The target was a PBECR4 domain-containing protein from Leuconostoc, possibly a single domain of it, with the sequence: MDLKNSKVDQKNILNKLQKAALFFKEHFVNKTVTYTYFKGKRVSVTVYIKFVPRNFQHLVGIRYDLGGGKFWEHVLNGNVSWNKVHLTSYASRVLKRRSGDNRTNFEKKLNAMSYVEGIVRQNARICEDGNLCGVDFTHLIRTNKQTIGLATGSSKNKYEFFLSNLDLTSVYGSDYSGFVVDRIASYNSDDDLIKVYFERDIKAEKLKKRNKIIKNKGRKAV

The starting design was a 64-residue minibinder: MRFEVLYRSRSETIEVDAVRFEVDDGRVYLDLFDDETGTIITVEYPGSLRRSRRPGTYVVEVDD

Backbone model:
Amino acid sequence: MDLKNSKVDQKNILNKLQKAALFFKEHFVNKTVTYTYFKGKRVSVTVYIKFVPRNFQHLVGIRYDLGGGKFWEHVLNGNVSWNKVHLTSYASRVLKRRSGDNRTNFEKKLNAMSYVEGIVRQNARICEDGNLCGVDFTHLIRTNKQTIGLATGSSKNKYEFFLSNLDLTSVYGSDYSGFVVDRIASYNSDDDLIKVYFERDIKAEKLKKRNKIIKNKGRKAV
Amino acid sequence: MRFEVLYRSRSETIEVDAVRFEVDDGRVYLDLFDDETGTIITVEYPGSLRRSRRPGTYVVEVDD
Repeated sequence: MDLKNSKVDQKNILNKLQKAALFFKEHFVNKTVTYTYFKGKRVSVTVYIKFVPRNFQHLVGIRYDLGGGKFWEHVLNGNVSWNKVHLTSYASRVLKRRSGDNRTNFEKKLNAMSYVEGIVRQNARICEDGNLCGVDFTHLIRTNKQTIGLATGSSKNKYEFFLSNLDLTSVYGSDYSGFVVDRIASYNSDDDLIKVYFERDIKAEKLKKRNKIIKNKGRKAV
Repeated sequence: MRFEVLYRSRSETIEVDAVRFEVDDGRVYLDLFDDETGTIITVEYPGSLRRSRRPGTYVVEVDD
């Protein structure tokens, strides 16, 4: 891969960056996305997520000489100045890796980003505070399959912000399974509901169990 | 992560918290999280990085 000199590589990478940017633009820009999960039987936790467009360069492993805001704009417009792009190689707090994975940090982040749509789908998972790949996070929002994780940082208010994209395909085992998310929803700046991406229907599940018990009692009584 | 930034010429040390770091060709880059805006800001130091004896702490030795 030669982003400085290969127009084919530039075009291929741009297309991948644009797909990721359009995902965040559609679902996270100027919105709050909530993730609700249960800890045990009685404790419901809701996490409030925001996305800052100028942080996008950090999620895809790029340091852009013109700054993160210009990087976001240039990706969306298709006019990235490739001579101003630096691929980051953060010092590894290495999780145990699968044998034969020789990909760079940038290649891993970009591959992980191809799975990003799964964080607003059924069976998304959320991990509580920890450290992974040298990144301290308040939460890690991940896909059902161990492919991408988006690490968050806490702000002075209730909102958390995406800090980093972690390629979970290279992470050993199921050490970061987390909690299954029960509800994913987005809200506008006035806290009006825009969309419910997924919600587990606990009432319908309880009704199915009750109806199953009633049917069994009716059969036995007959 | 905690970083101690040492300015040799001034005998001065400052402390910085960063969410990640990179060392590249005689420069240290620290990514700082602004918890008021959610913005990540990269600061750059000409110099080198070593681990402190304190757990979770690094030392940036600035070439000044």

The site combined target helices (Asn55, His58, Tyr90), strands (Arg63, Phe161, Leu163) and a loop bearing Lys156. The binder met it with its second, third and fourth strands and a connecting loop. All structures and binding effects described here were computed, not measured.

## Candidate 1

Changing binder Asp31 to Asn and Arg51 to His was strongly disfavored by the calculation. Asp31 had only grazed target His58, and Arg51 had no steady partner, yet no reliable complex was predicted. These sparse contacts did not explain the loss.

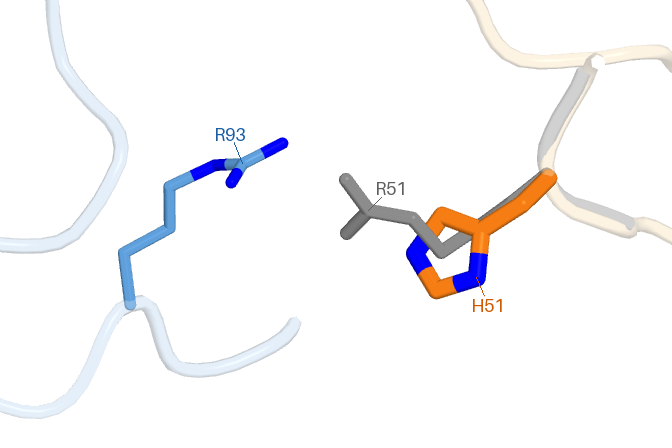
Arg51 to His near target Arg93, overlaid on the parent pose, with the old side chain gray, the new one orange and target residues blue. Throughout, dashed lines are the polar contacts of just the one model drawn; the description keeps to bonds found in a majority of the models.

## Candidate 2

Binder Glu36 to Pro was computed to be highly unfavorable. This loop glutamate had formed a salt bridge with target Lys156, whereas the variant had no dependable pose. Proline removed the charge and restricted the backbone, and either could have mattered.

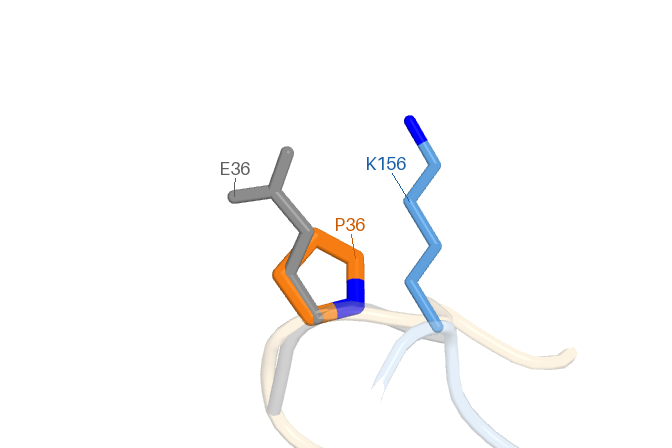
Glu36 to Pro beside target Lys156.

## Candidate 3

Together, binder Arg20 to Met and Ile40 to Asn were predicted to impair binding severely. Arg20 had rested on target Tyr90 and hydrogen-bonded to the Leu163 backbone, while Ile40 had packed against Asn55, His58 and Leu163. Lost hydrogen bonding or lost nonpolar packing might explain why the placement became uncertain.

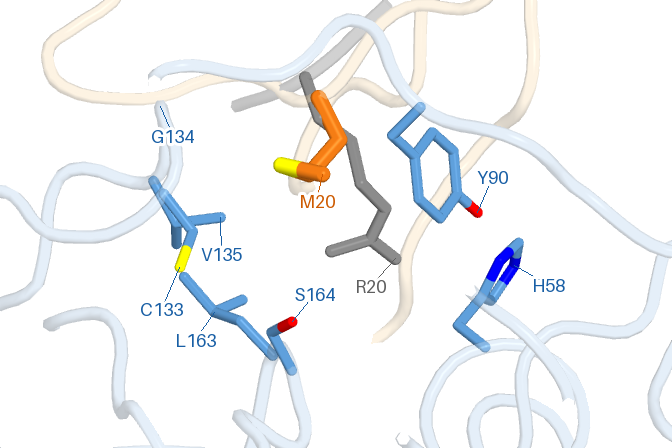
Arg20 to Met, overlaid on the parent pose, near target His58, Tyr90 and Leu163.

## Candidate 4

The calculation strongly disfavored binder Asp31 to Met with Thr37 to Ile. Asp31 had lightly brushed target His58, and the loop residue Thr37 had brushed Val52 and Phe161. Both replacements were hydrophobic, but the old contacts offered little reason for the absence of a credible pose.

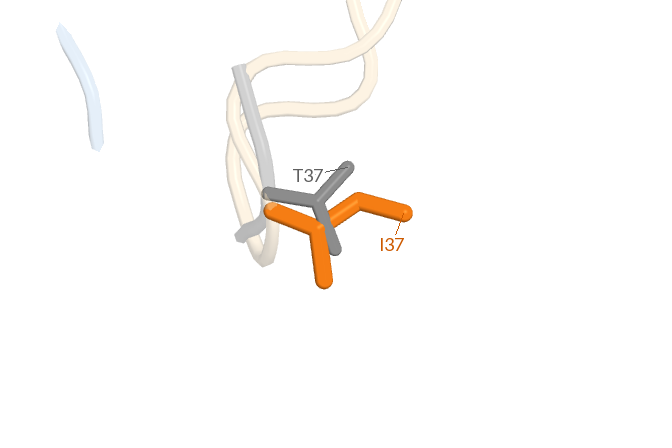
Thr37 to Ile, with no target residue close enough to draw.

## Candidate 5

Binder Val19 to Ile with Tyr29 to Phe was predicted to improve binding. The larger Ile19 packed on target Leu163, which valine had scarcely reached. Phe29 kept the contact with target Arg63 without a hydroxyl, and binder Glu22 gained packing on target Tyr90. Neither change could be credited alone, and both entered the parent sequence.

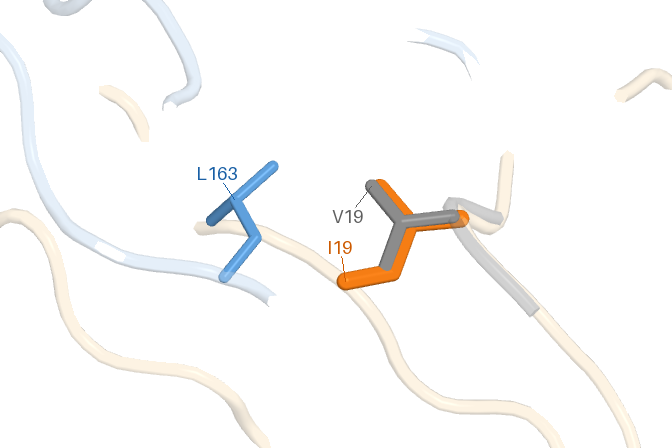
Val19 to Ile beside target Leu163.

## Candidate 6

Reverting binder Ile19 to Val while changing Arg20 to Glu was favored by the calculation. Val19 still packed on target Leu163. In the parent sequence, Arg20 had hydrogen-bonded to target His58, Tyr90 and the Leu163 backbone. Glu20 instead formed a salt bridge with Lys109, hydrogen-bonded to Ser164 and packed on Val135.

Elsewhere, binder Met1 gained contacts with target Gly134 and Asp136, and Arg51 with Val94, while binder Glu22 and Asp31 lost theirs with Tyr90. The new charge pair was a plausible, though not isolated, source of the gain. Both changes were carried forward.

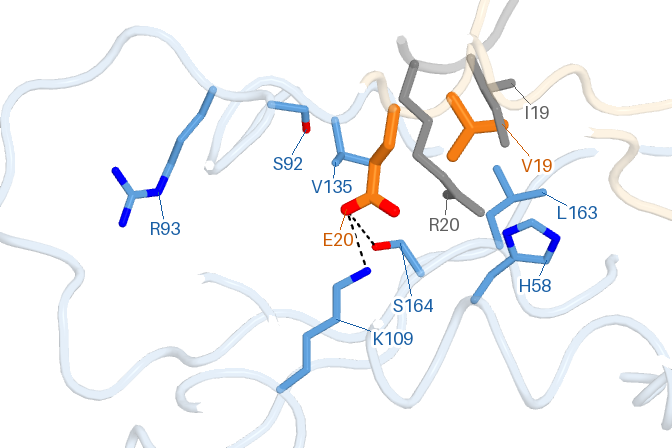
Arg20 to Glu and Ile19 to Val, with target Lys109, Val135, Leu163 and Ser164.

## Candidate 7

Binder Glu20 to Leu with Asp35 to Tyr was computed to be very unfavorable. Leucine could not keep the salt bridge to target Lys109 or the hydrogen bond to Ser164. In the loop, Tyr35 only skimmed target Ser155 and Lys156, losing the backbone hydrogen bond that Asp35 had made with Lys156. Either loss could have contributed.

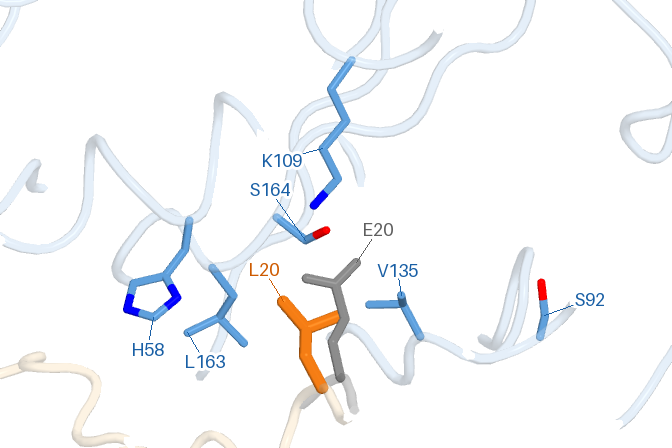
Glu20 to Leu near target Lys109, Val135 and Ser164.

## Candidate 8

On its own, binder Ile40 to His was predicted to impair binding greatly. Isoleucine had lain against target Asn55, His58 and Leu163, with its backbone hydrogen-bonded to Asn55. The variant could not be placed reliably, suggesting that a polar ring suited this spot poorly.

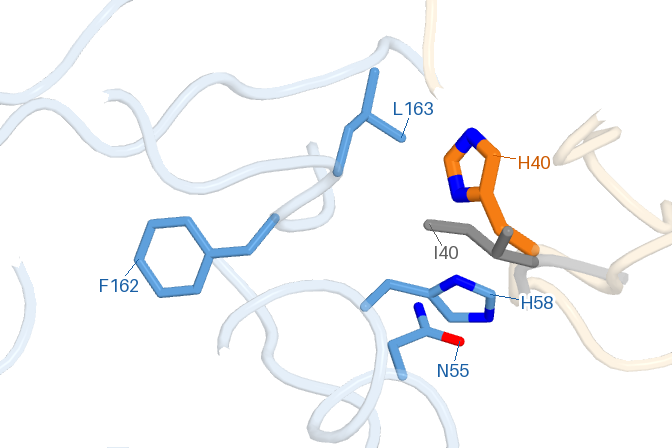
Ile40 to His, overlaid on the parent pose, among target Asn55, His58, Phe162 and Leu163.

## Candidate 9

Binder Glu20 to Asp and Gly38 to Ser were jointly disfavored by the calculation, by a wide margin, and gave no trustworthy pose. Aspartate kept the charge but may have been too short for target Lys109 and Ser164. Alternatively, serine may have disturbed the glycine's backbone hydrogen bond to target Asn55.

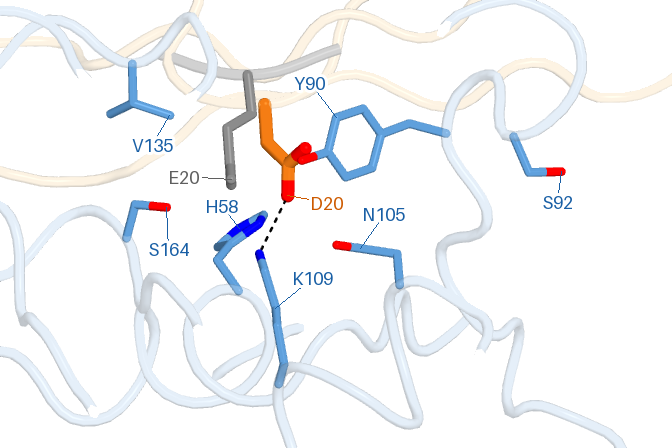
Glu20 to Asp near target Lys109, Val135 and Ser164.

## Candidate 10

A large impairment of binding was predicted for binder Phe21 to Leu with Phe33 to Gln. Phe21 had been marginal to target Tyr90 and Ala91, but Phe33 had covered Gly153, Ser154, Phe161 and Leu163. Putting an amide on this largely nonpolar patch seemed the likelier reason that no convincing complex emerged.

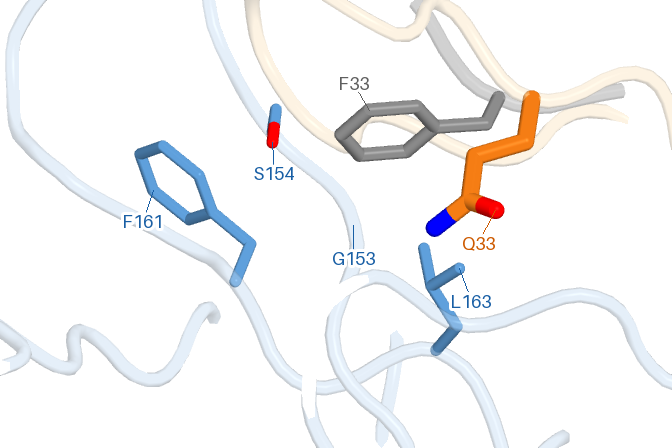
Phe33 to Gln, overlaid on the parent pose, with target Gly153, Ser154, Phe161 and Leu163.

## Candidate 11

The single binder change Glu20 to Asn was computed to be strongly unfavorable. The shorter, neutral side chain packed on target Tyr90 and gave up Lys109, Val135 and Ser164. Polarity alone was apparently no substitute for the charge and reach of glutamate.

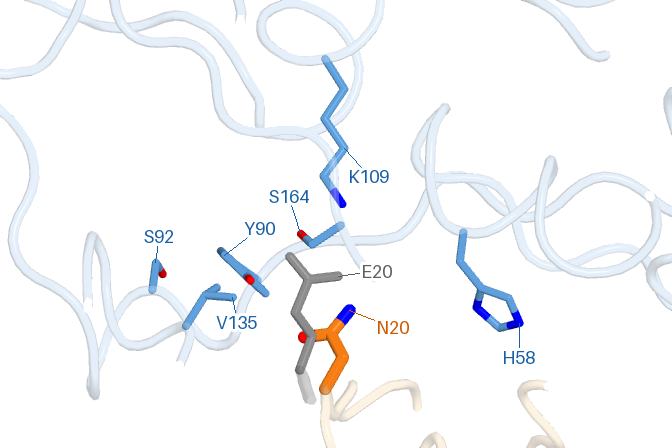
Glu20 to Asn near target Tyr90, Lys109 and Ser164.

## Candidate 12

The calculation disfavored binder Glu20 to His with Phe33 to Leu. His20 lost the salt bridge to target Lys109 but packed on His58 and hydrogen-bonded to the Leu163 backbone. Leu33 kept target Gly153 and Leu163 while losing Ser154 and Phe161. These partial substitutes may have limited the penalty.

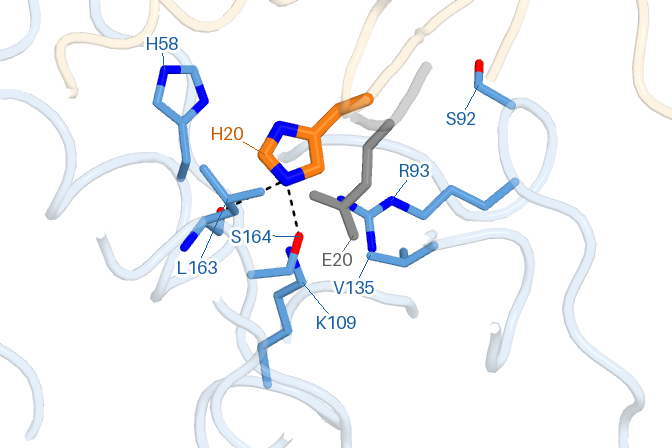
Glu20 to His near target His58, Lys109 and Leu163.

## Candidate 13

Binder Glu20 to Lys with Glu22 to Thr was predicted to impair binding substantially. The glutamates had paired with target Lys109 and Arg63, respectively. Removing both acids from this basic surface plausibly explained why no reliable pose remained.

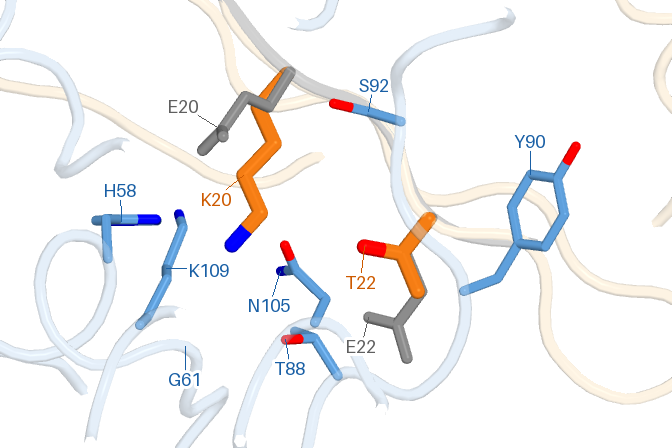
Glu20 to Lys and Glu22 to Thr, overlaid on the parent pose, near target Thr88, Tyr90 and Lys109.

## Candidate 14

Binder Val19 to Leu with Phe21 to Tyr was heavily disfavored by the calculation. Local contacts explained little: Leu19 still packed on target Leu163, and Tyr21 remained peripheral to Tyr90 and Ala91. However, binder Met1 lost target Gly134 and Asp136, and Glu20 traded packing on Val135 for His58, suggesting a subtle shift in position.

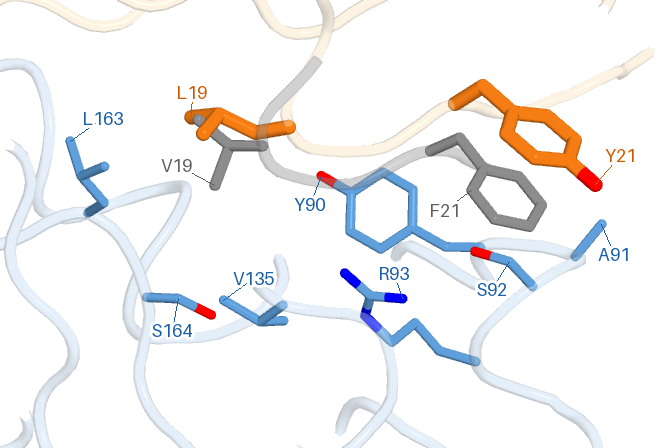
Phe21 to Tyr and Val19 to Leu, with target Tyr90, Ala91 and Leu163.

## Candidate 15

Binder Glu20 to Lys alone was computed to be highly unfavorable. Lys20 packed on target Tyr90 and brought a like charge close to Lys109, presumably replacing attraction with repulsion. The earlier Arg20, also positive, may have compensated through its hydrogen bonds.

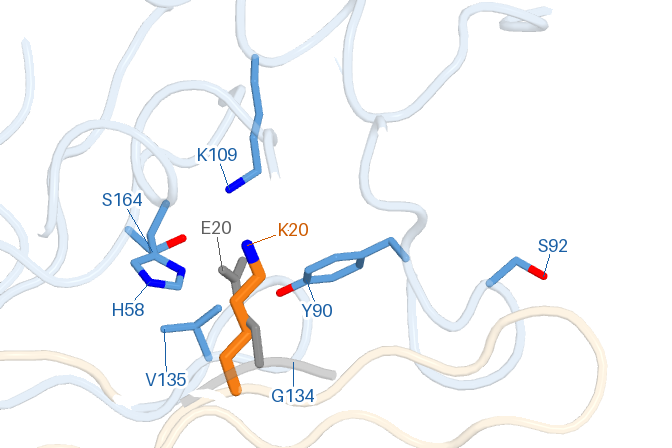
Glu20 to Lys near target Tyr90 and Lys109.

## Candidate 16

Binder Glu22 to Asp was predicted to improve binding. Aspartate preserved the salt bridge to target Arg63 and the packing on Thr88, and added packing on Tyr90, although binder Arg51 lost its contact with target Val94. The shorter, less flexible acid may have fitted this spot more closely. The change was kept.

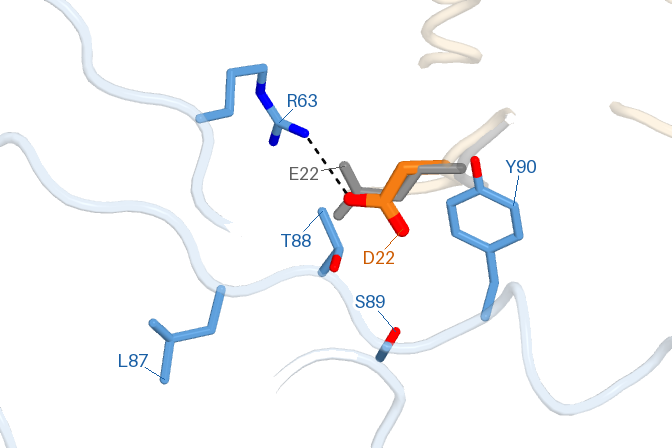
Glu22 to Asp beside target Arg63, Thr88 and Tyr90.

## The resulting design

Candidate 16 was the best overall, with a confidently modelled interface and far better predicted binding than the start. It retained Arg20 to Glu, Glu22 to Asp and Tyr29 to Phe: MRFEVLYRSRSETIEVDAVEFDVDDGRVFLDLFDDETGTIITVEYPGSLRRSRRPGTYVVEVDD

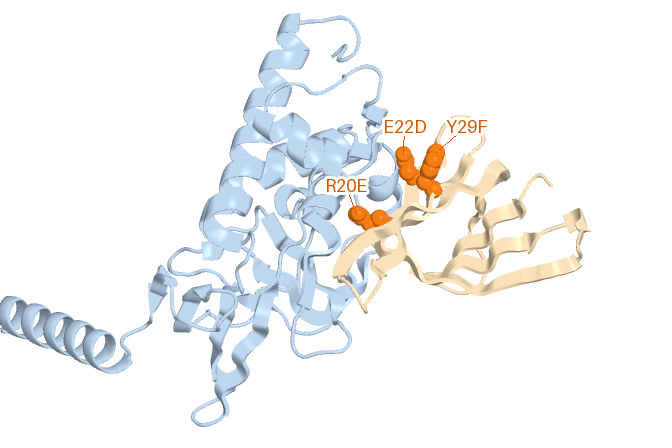
The final complex, with the target pale blue, the binder pale orange and side chains differing from the start as orange spheres.

The predictions favored acids facing the target's basic residues: glutamate at binder position 20 for Lys109 and Ser164, and aspartate at 22 for Arg63, which binder Asp24 also engaged. They favored nonpolar packing around target Leu163 by binder Val19, Phe33 and Ile40, with Phe29 resting on Arg63. Backbone hydrogen bonds completed the modelled interface, notably from binder Asp35 to target Lys156 and from Gly38 and Ile40 to Asn55.

The clearest changes to avoid, each computed to be unfavorable alone, were asparagine or lysine at binder position 20, proline at 36 and histidine at 40. Replacing Asp31, Phe33, Asp35 or Gly38 was also disfavored, but only in combination with other changes, so those preferences remained less certain.